# Mutating a minibinder against a VOC family protein

The target was a protein of the vicinal oxygen chelate (VOC) family, or possibly one domain of it. Its site comprised an exposed strand, neighbouring helix and loop segments, and a cluster of lysines and arginines.

Target sequence: MQKLTDIGLHPEQMLANLPVFLDRITALANELGLSLEQYQADHIALRVNDLDIAKALHQAWLAYGDEWSNNMINGRPIIVIGFHQPLNVGSWSIECLELPYPSDKTYPQEGWEHVEFVIPGKANNTDELKDVLESAFPLLEQEWPRLSEKGIKLKASSPSGEKERLPNPTYAFKKNGVCIKLHPCSLKDVIDSEYA

Starting minibinder, 92 residues: GYSVSASSGGPEAFIARNVSVLVDILEDYLYDGFDDYDPDSEYILTGRDPDGDYFTFYFSEKDLIPVLEILLRYADAEDAERVRALLEYARQ

Computed backbone of the complex, before any changes:
């Protein structure tokens, strides 16, 4: 058994580092002109490249919450663990962890990778979500073409076109291993809709 | 599918004129990229063309390999080596 502590990925170590990671999330949000303090940070995600480490992380995080979901997505499990006590930092109260098992890709950094925020609004696809985001964050309309000059990567997803459940399109912004995702529905609501 | 927000001659002509800048962007997107393959996602690449004009180039993640194959067709020798590495990475 590899020791999570030796590589800095034990849940206690990750929780101790959470405020530093969220400062990086806030810095990225500021570059984007996103004021996220008033919005729900509904889940946080990590990256792990090694299968045996992923199994150890999965078991270790079960001491901190209950497994809400364990689904095979694109050939590997994606685990969602609802925290027994939400992770409270600043104005945010993060209710669950997303833990993808590794795929064929190797990520340059392991550990905390993204936070996803609920931006309320009627959006069934990425075009509608873009309108919601521009309404919530008026400066964002001018920022789209400038993202590459700031070193910010952009990707959008609209899974509602292929699924029968709650549509939850997403915009993702990533720089230097830190990613902000914006969607209209929390991960918990999406999971609950799949079991209703 | 793939499209571009502002370019004459359509998407393939746009790719042909912008090989080096698209390769630069795609290396960042793939080597320090997002989550694993998601066929429901769309890459949204922004940048400046050789004339300094802003562009937005869109393609579905399932079209990544086709886009890279078009890039390879138009790449010079240096860029072609980079595109082959991107293709090898994308085909994993």

All structures and outcomes here were computed predictions, and no binding was measured. Each mutant was built on and compared with the reference, the best design up to that point.

## 1. G10->D and D28->S

The pair G10->D and D28->S was expected to help, and this mutant became the reference. In the binder's first helix, serine replaced a salt bridge to target K153 with a hydrogen bond. Loop position 10 made no lasting target contact either way, so the contacts did not explain the gain.

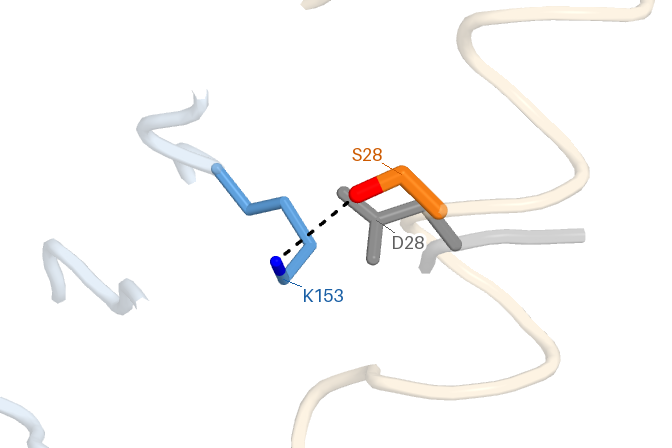
D28->S beside target K153, with the old side chain gray, the new one orange and target residues blue. Only one of the repeated predictions is pictured each time, with dashes for its possible hydrogen bonds; some don't hold up in repeat predictions, and the text doesn't count them.

## 2. S28->H, D38->Q and I44->L

Combining S28->H, D38->Q and I44->L gave a mutant far inferior by the score. Histidine reached target G151, glutamine stayed peripheral, and leucine kept the backbone pairing with target L154 while also touching A156. Binder D35 and D36 lost salt bridges to target K174 and R47, respectively, which may have outweighed the new contacts.

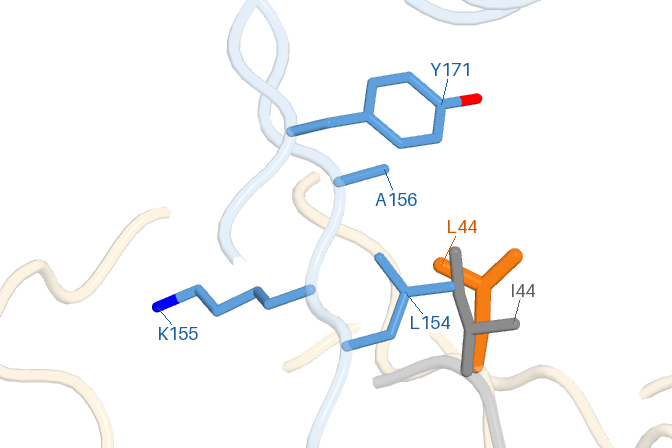
I44->L with target L154, K155, A156 and Y171.

## 3. E61->P

On its own, E61->P was expected to hurt. The binder's loop glutamate had formed a salt bridge with target K155, whereas proline found no regular partner. Losing that charge pair was the likely cost, though proline may also have strained the loop.

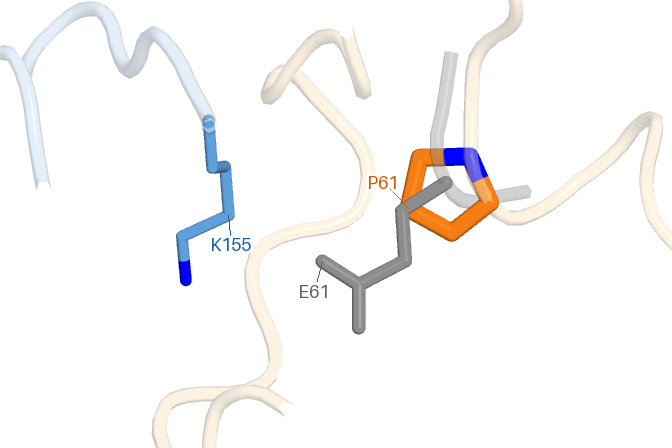
E61->P with target K155.

## 4. F34->L, Y54->W and E61->W

Together, F34->L, Y54->W and E61->W were expected to hurt badly. Binder F34 had nestled among target K153, L154, K155, A172 and K174, and the smaller leucine reached only K153 and K174. Binder W54 lay against target P145, R146 and E149 but gave up a hydrogen bond to E149, while W61 lost the bridge to target K155. Any of these losses could have contributed.

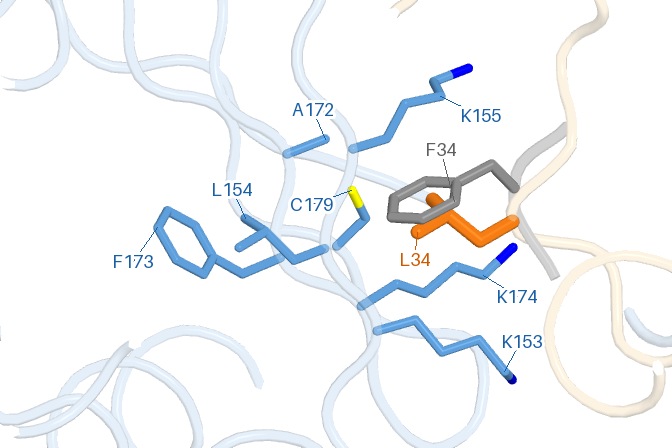
F34->L among target K153, L154, K155, A172 and K174.

## 5. E42->I and Y43->Q

The mutant with E42->I and Y43->Q was inferior by the score. In the binder's second strand, position 42 still paired with the backbone of target A156, and position 43 still touched target K155. The contacts offered no clear cause, although glutamine may have covered the lysine less well than a ring.

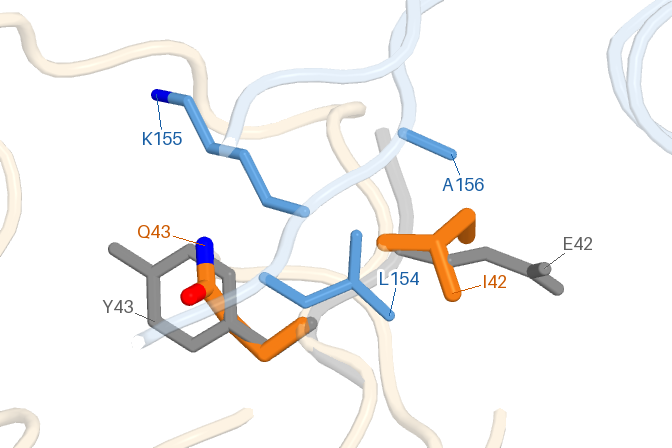
E42->I and Y43->Q along target L154, K155 and A156.

## 6. F34->L, D38->P and E42->K

With F34->L, D38->P and E42->K, the design was greatly inferior by the score. Leucine retained only target K174 from the phenylalanine's surroundings. Proline met target P159, and lysine preserved the strand pairing but brought positive charge near a basic surface. An underfilled pocket again seemed likely, though the leucine was not tested alone.

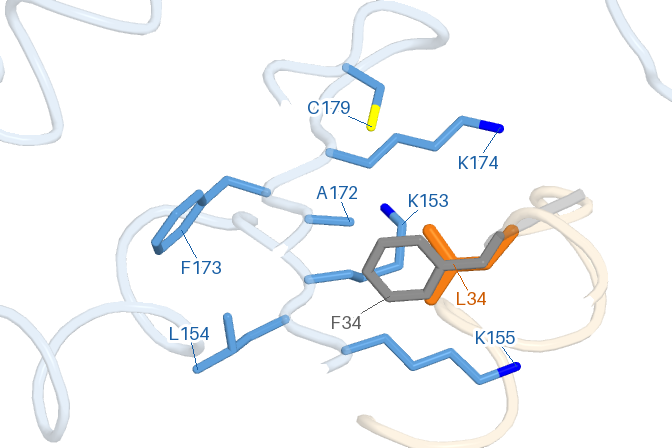
F34->L with target K153, K155, A172, K174 and C179.

## 7. S41->Y and E42->W

Introducing S41->Y and E42->W was expected to make little difference, and neither was kept. Tyrosine held the serine's contacts with target K155 and S157, touched A156 and hydrogen-bonded to K181, while tryptophan maintained the backbone pairing. Binder D35 lost its bridge to target R47, perhaps cancelling the gains.

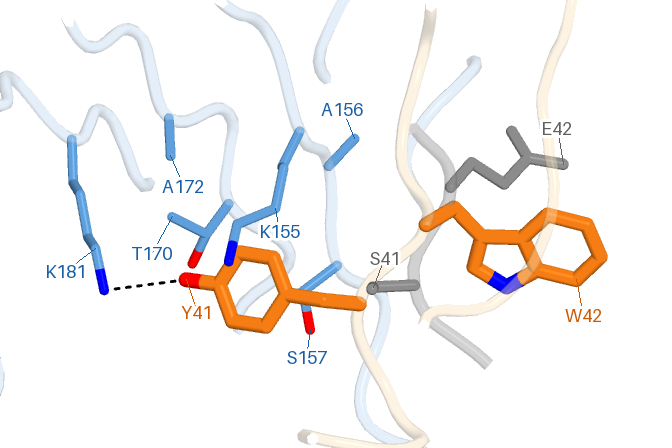
S41->Y and E42->W near target K155, A156, S157 and K181.

## 8. D36->Y

The single mutation D36->Y was inferior by the score. Aspartate in this binder loop had formed salt bridges with target R47 and K181. Tyrosine rested against target K155 and K181 and kept the backbone hydrogen bond to K155, suggesting that extra surface contact could not replace the charge.

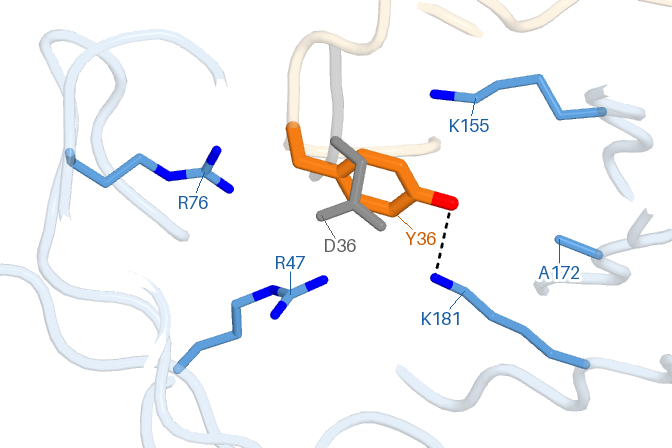
D36->Y amid target R47, R76, K155 and K181.

## 9. D36->E and G47->L

Pairing D36->E with G47->L was expected to hurt considerably. Glutamate kept the charge but leaned on target R76 and lost the bridges to R47 and K181, so side-chain length may have mattered. Leucine made no lasting target contact and might instead have disturbed the binder's second strand.

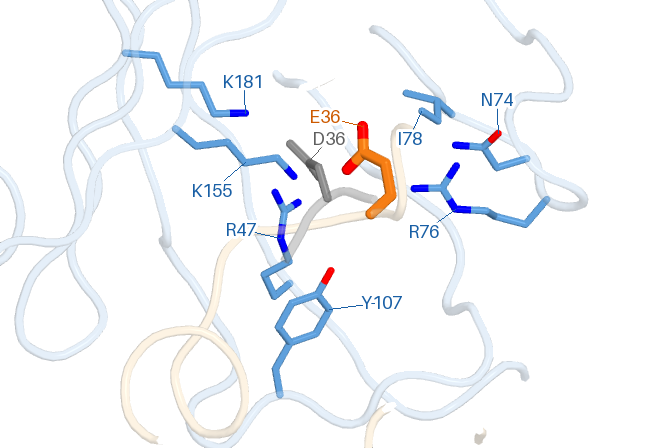
D36->E with target R47, R76, K155 and K181.

## 10. D32->L, S41->W and E42->Y

The combination of D32->L, S41->W and E42->Y was far inferior by the score. Leucine gave up the aspartate's salt bridge and backbone hydrogen bond to target K153. Tryptophan extended to target T170, A172 and K181, and tyrosine reached T126. However, the binder shifted, and its S28 and F34 also let go of target K153, plausibly a poor trade.

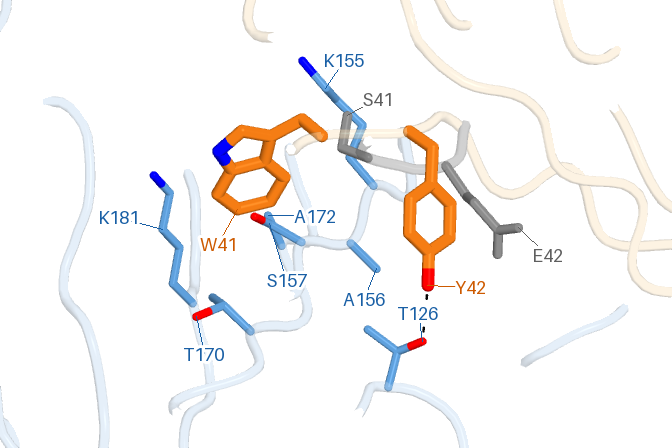
S41->W and E42->Y with target T126, K155, T170, A172 and K181.

## 11. D35->P

D35->P was superior by the score and was carried into the new reference. Aspartate had bridged target R47 and K174 but also sat near the negatively charged target E113. Proline touched only target Y107, while neighbouring binder D36 gained hydrogen bonds to target S103 and Y107. Relieved repulsion or a stiffer loop may have helped in this background.

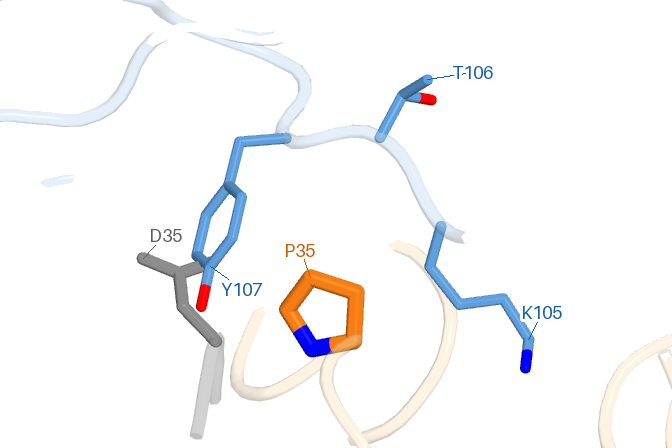
D35->P near target K105, T106 and Y107, with the old binder laid onto the new pose.

## 12. S28->D

The reversion S28->D was about level by the score, so serine stayed. Aspartate restored the salt bridge to target K153 in place of a hydrogen bond. Either small polar side chain apparently suited that lysine.

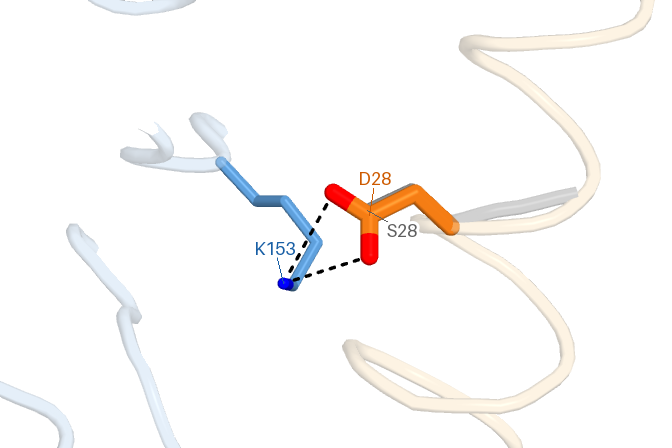
S28->D beside target K153.

## 13. D36->S, Y54->F and E61->K

Making D36->S, Y54->F and E61->K at once was expected to hurt severely. Serine lost the bridges to target R47 and R76, phenylalanine lacked the hydroxyl for bonding to target E149, and lysine abolished the bridge to target K155. Removing both acids from a basic site probably mattered, since replacing either alone had already been unfavorable.

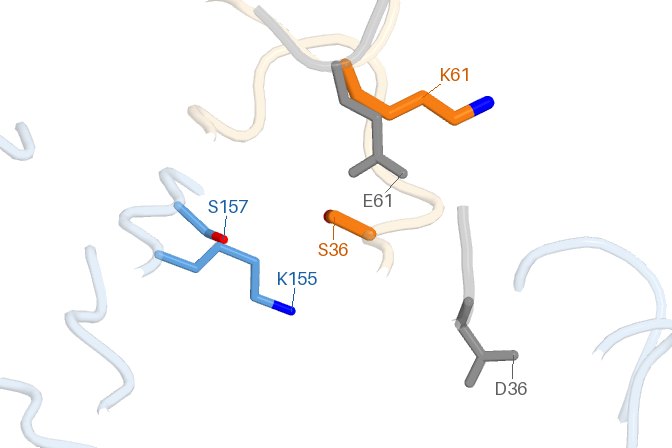
D36->S and E61->K with target K155 and S157, the old binder overlaid on the new pose.

## 14. L64->T

L64->T was expected neither to help nor to hurt, and the reference stood. This position in the binder's second helix had no persistent target contact with either residue. Contacts around binder positions 29 to 36 rearranged without evident net benefit.

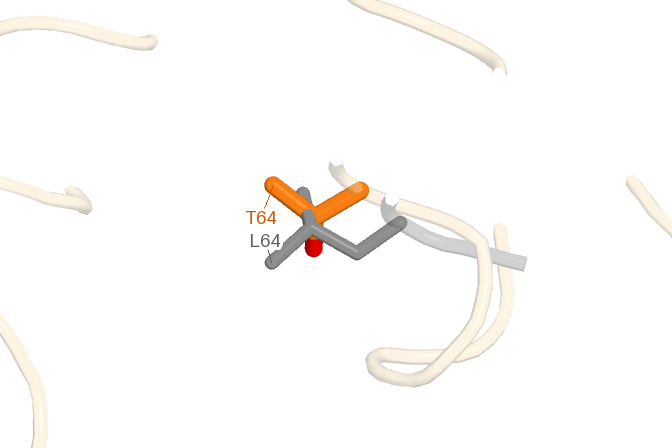
L64->T, with no target residue close enough to be drawn.

## 15. Y31->I

The Y31->I mutant was comparable by the score and was not retained. Both side chains merely grazed target P108 from the binder's first helix, so the ring seemed to contribute little to the interface.

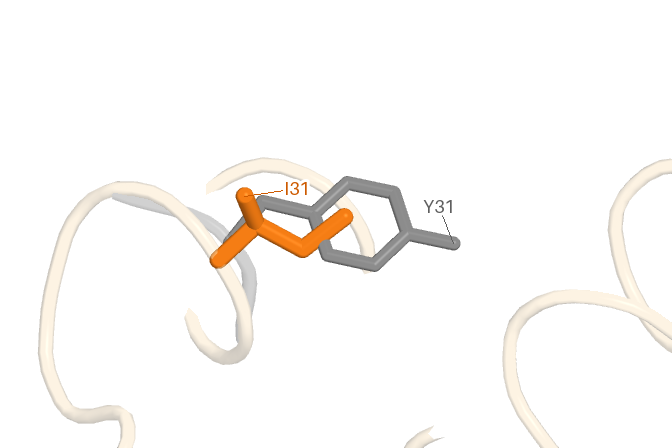
Y31->I, with no target residue within drawing distance.

## 16. D36->W and E42->Y

D36->W together with E42->Y left the design inferior by the score. Tryptophan made a backbone hydrogen bond to target K155 but lost the bridges to R47 and R76 and the hydrogen bonds to S103 and Y107. The tyrosine's new contact with target T126 apparently did not compensate.

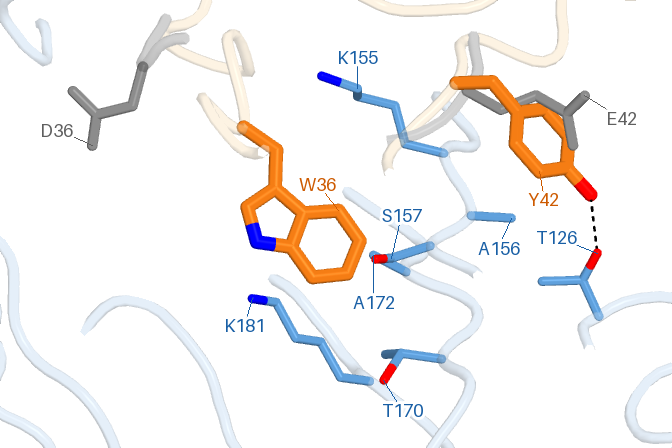
D36->W and E42->Y with target T126, K155, A156 and K181, the old binder superposed on the new pose.

## 17. F34->E

By itself, F34->E was expected to hurt greatly. The ring had fitted between target L154, A172 and the lysines K153, K155 and K174, whereas glutamate only brushed the area. Lysines have long hydrocarbon stems, which probably made this a hydrophobic pocket despite the positive charge around it.

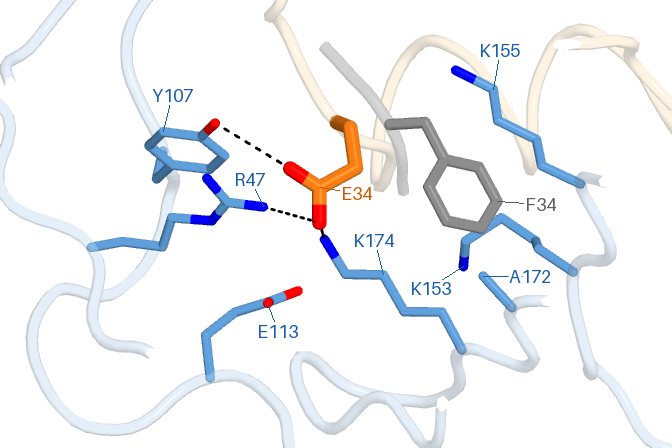
F34->E with target Y107, K153, K155, A172 and K174.

## 18. A13->P, P35->D and L64->T

The mutant carrying A13->P, P35->D and L64->T was superior by the score and became the reference. Aspartate regained its bridges to target R47 and K174, along with its proximity to E113. Binder positions 13 and 64 made no lasting target contact. Since proline had earlier outranked aspartate at 35, and L64->T alone had been neutral, no single mutation could take the credit.

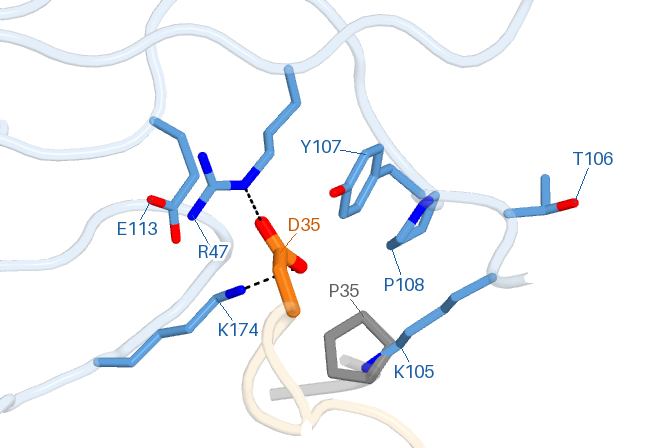
P35->D with target R47, Y107, E113 and K174.

## The best design and what the target favored

Mutant 18 was the best overall, far superior to the start by the score and with a confidently predicted interface. It differed from the start by G10->D, A13->P, D28->S and L64->T. Only position 28 among these made regular target contact, so direct contacts left much of the gain unexplained.

Final sequence: GYSVSASSGDPEPFIARNVSVLVDILESYLYDGFDDYDPDSEYILTGRDPDGDYFTFYFSEKDTIPVLEILLRYADAEDAERVRALLEYARQ

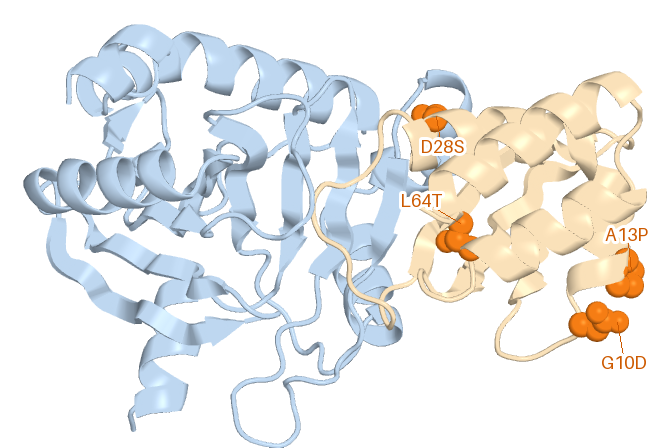
The final complex, with the target pale blue, the binder pale orange and side chains that differ from the start as orange spheres.

The predictions favored a binder strand whose positions 42 and 44 paired with the backbone of target A156 and L154, beside a loop placing phenylalanine 34 among the target's lysines. They also favored aspartate at binder position 36, facing target R47, R76 and K181, and glutamate at 61, facing target K155. Binder D32 against target K153 and binder Y43 against target K155 seemed worth keeping, though neither was mutated alone. Binder position 28 accepted serine or aspartate, and 35 accepted aspartate or proline.

The predictions argued against shrinking or charging binder position 34, replacing the acids at 36 and 61, and relying on large aromatics at 41 and 42, whose added contacts never came with a better design.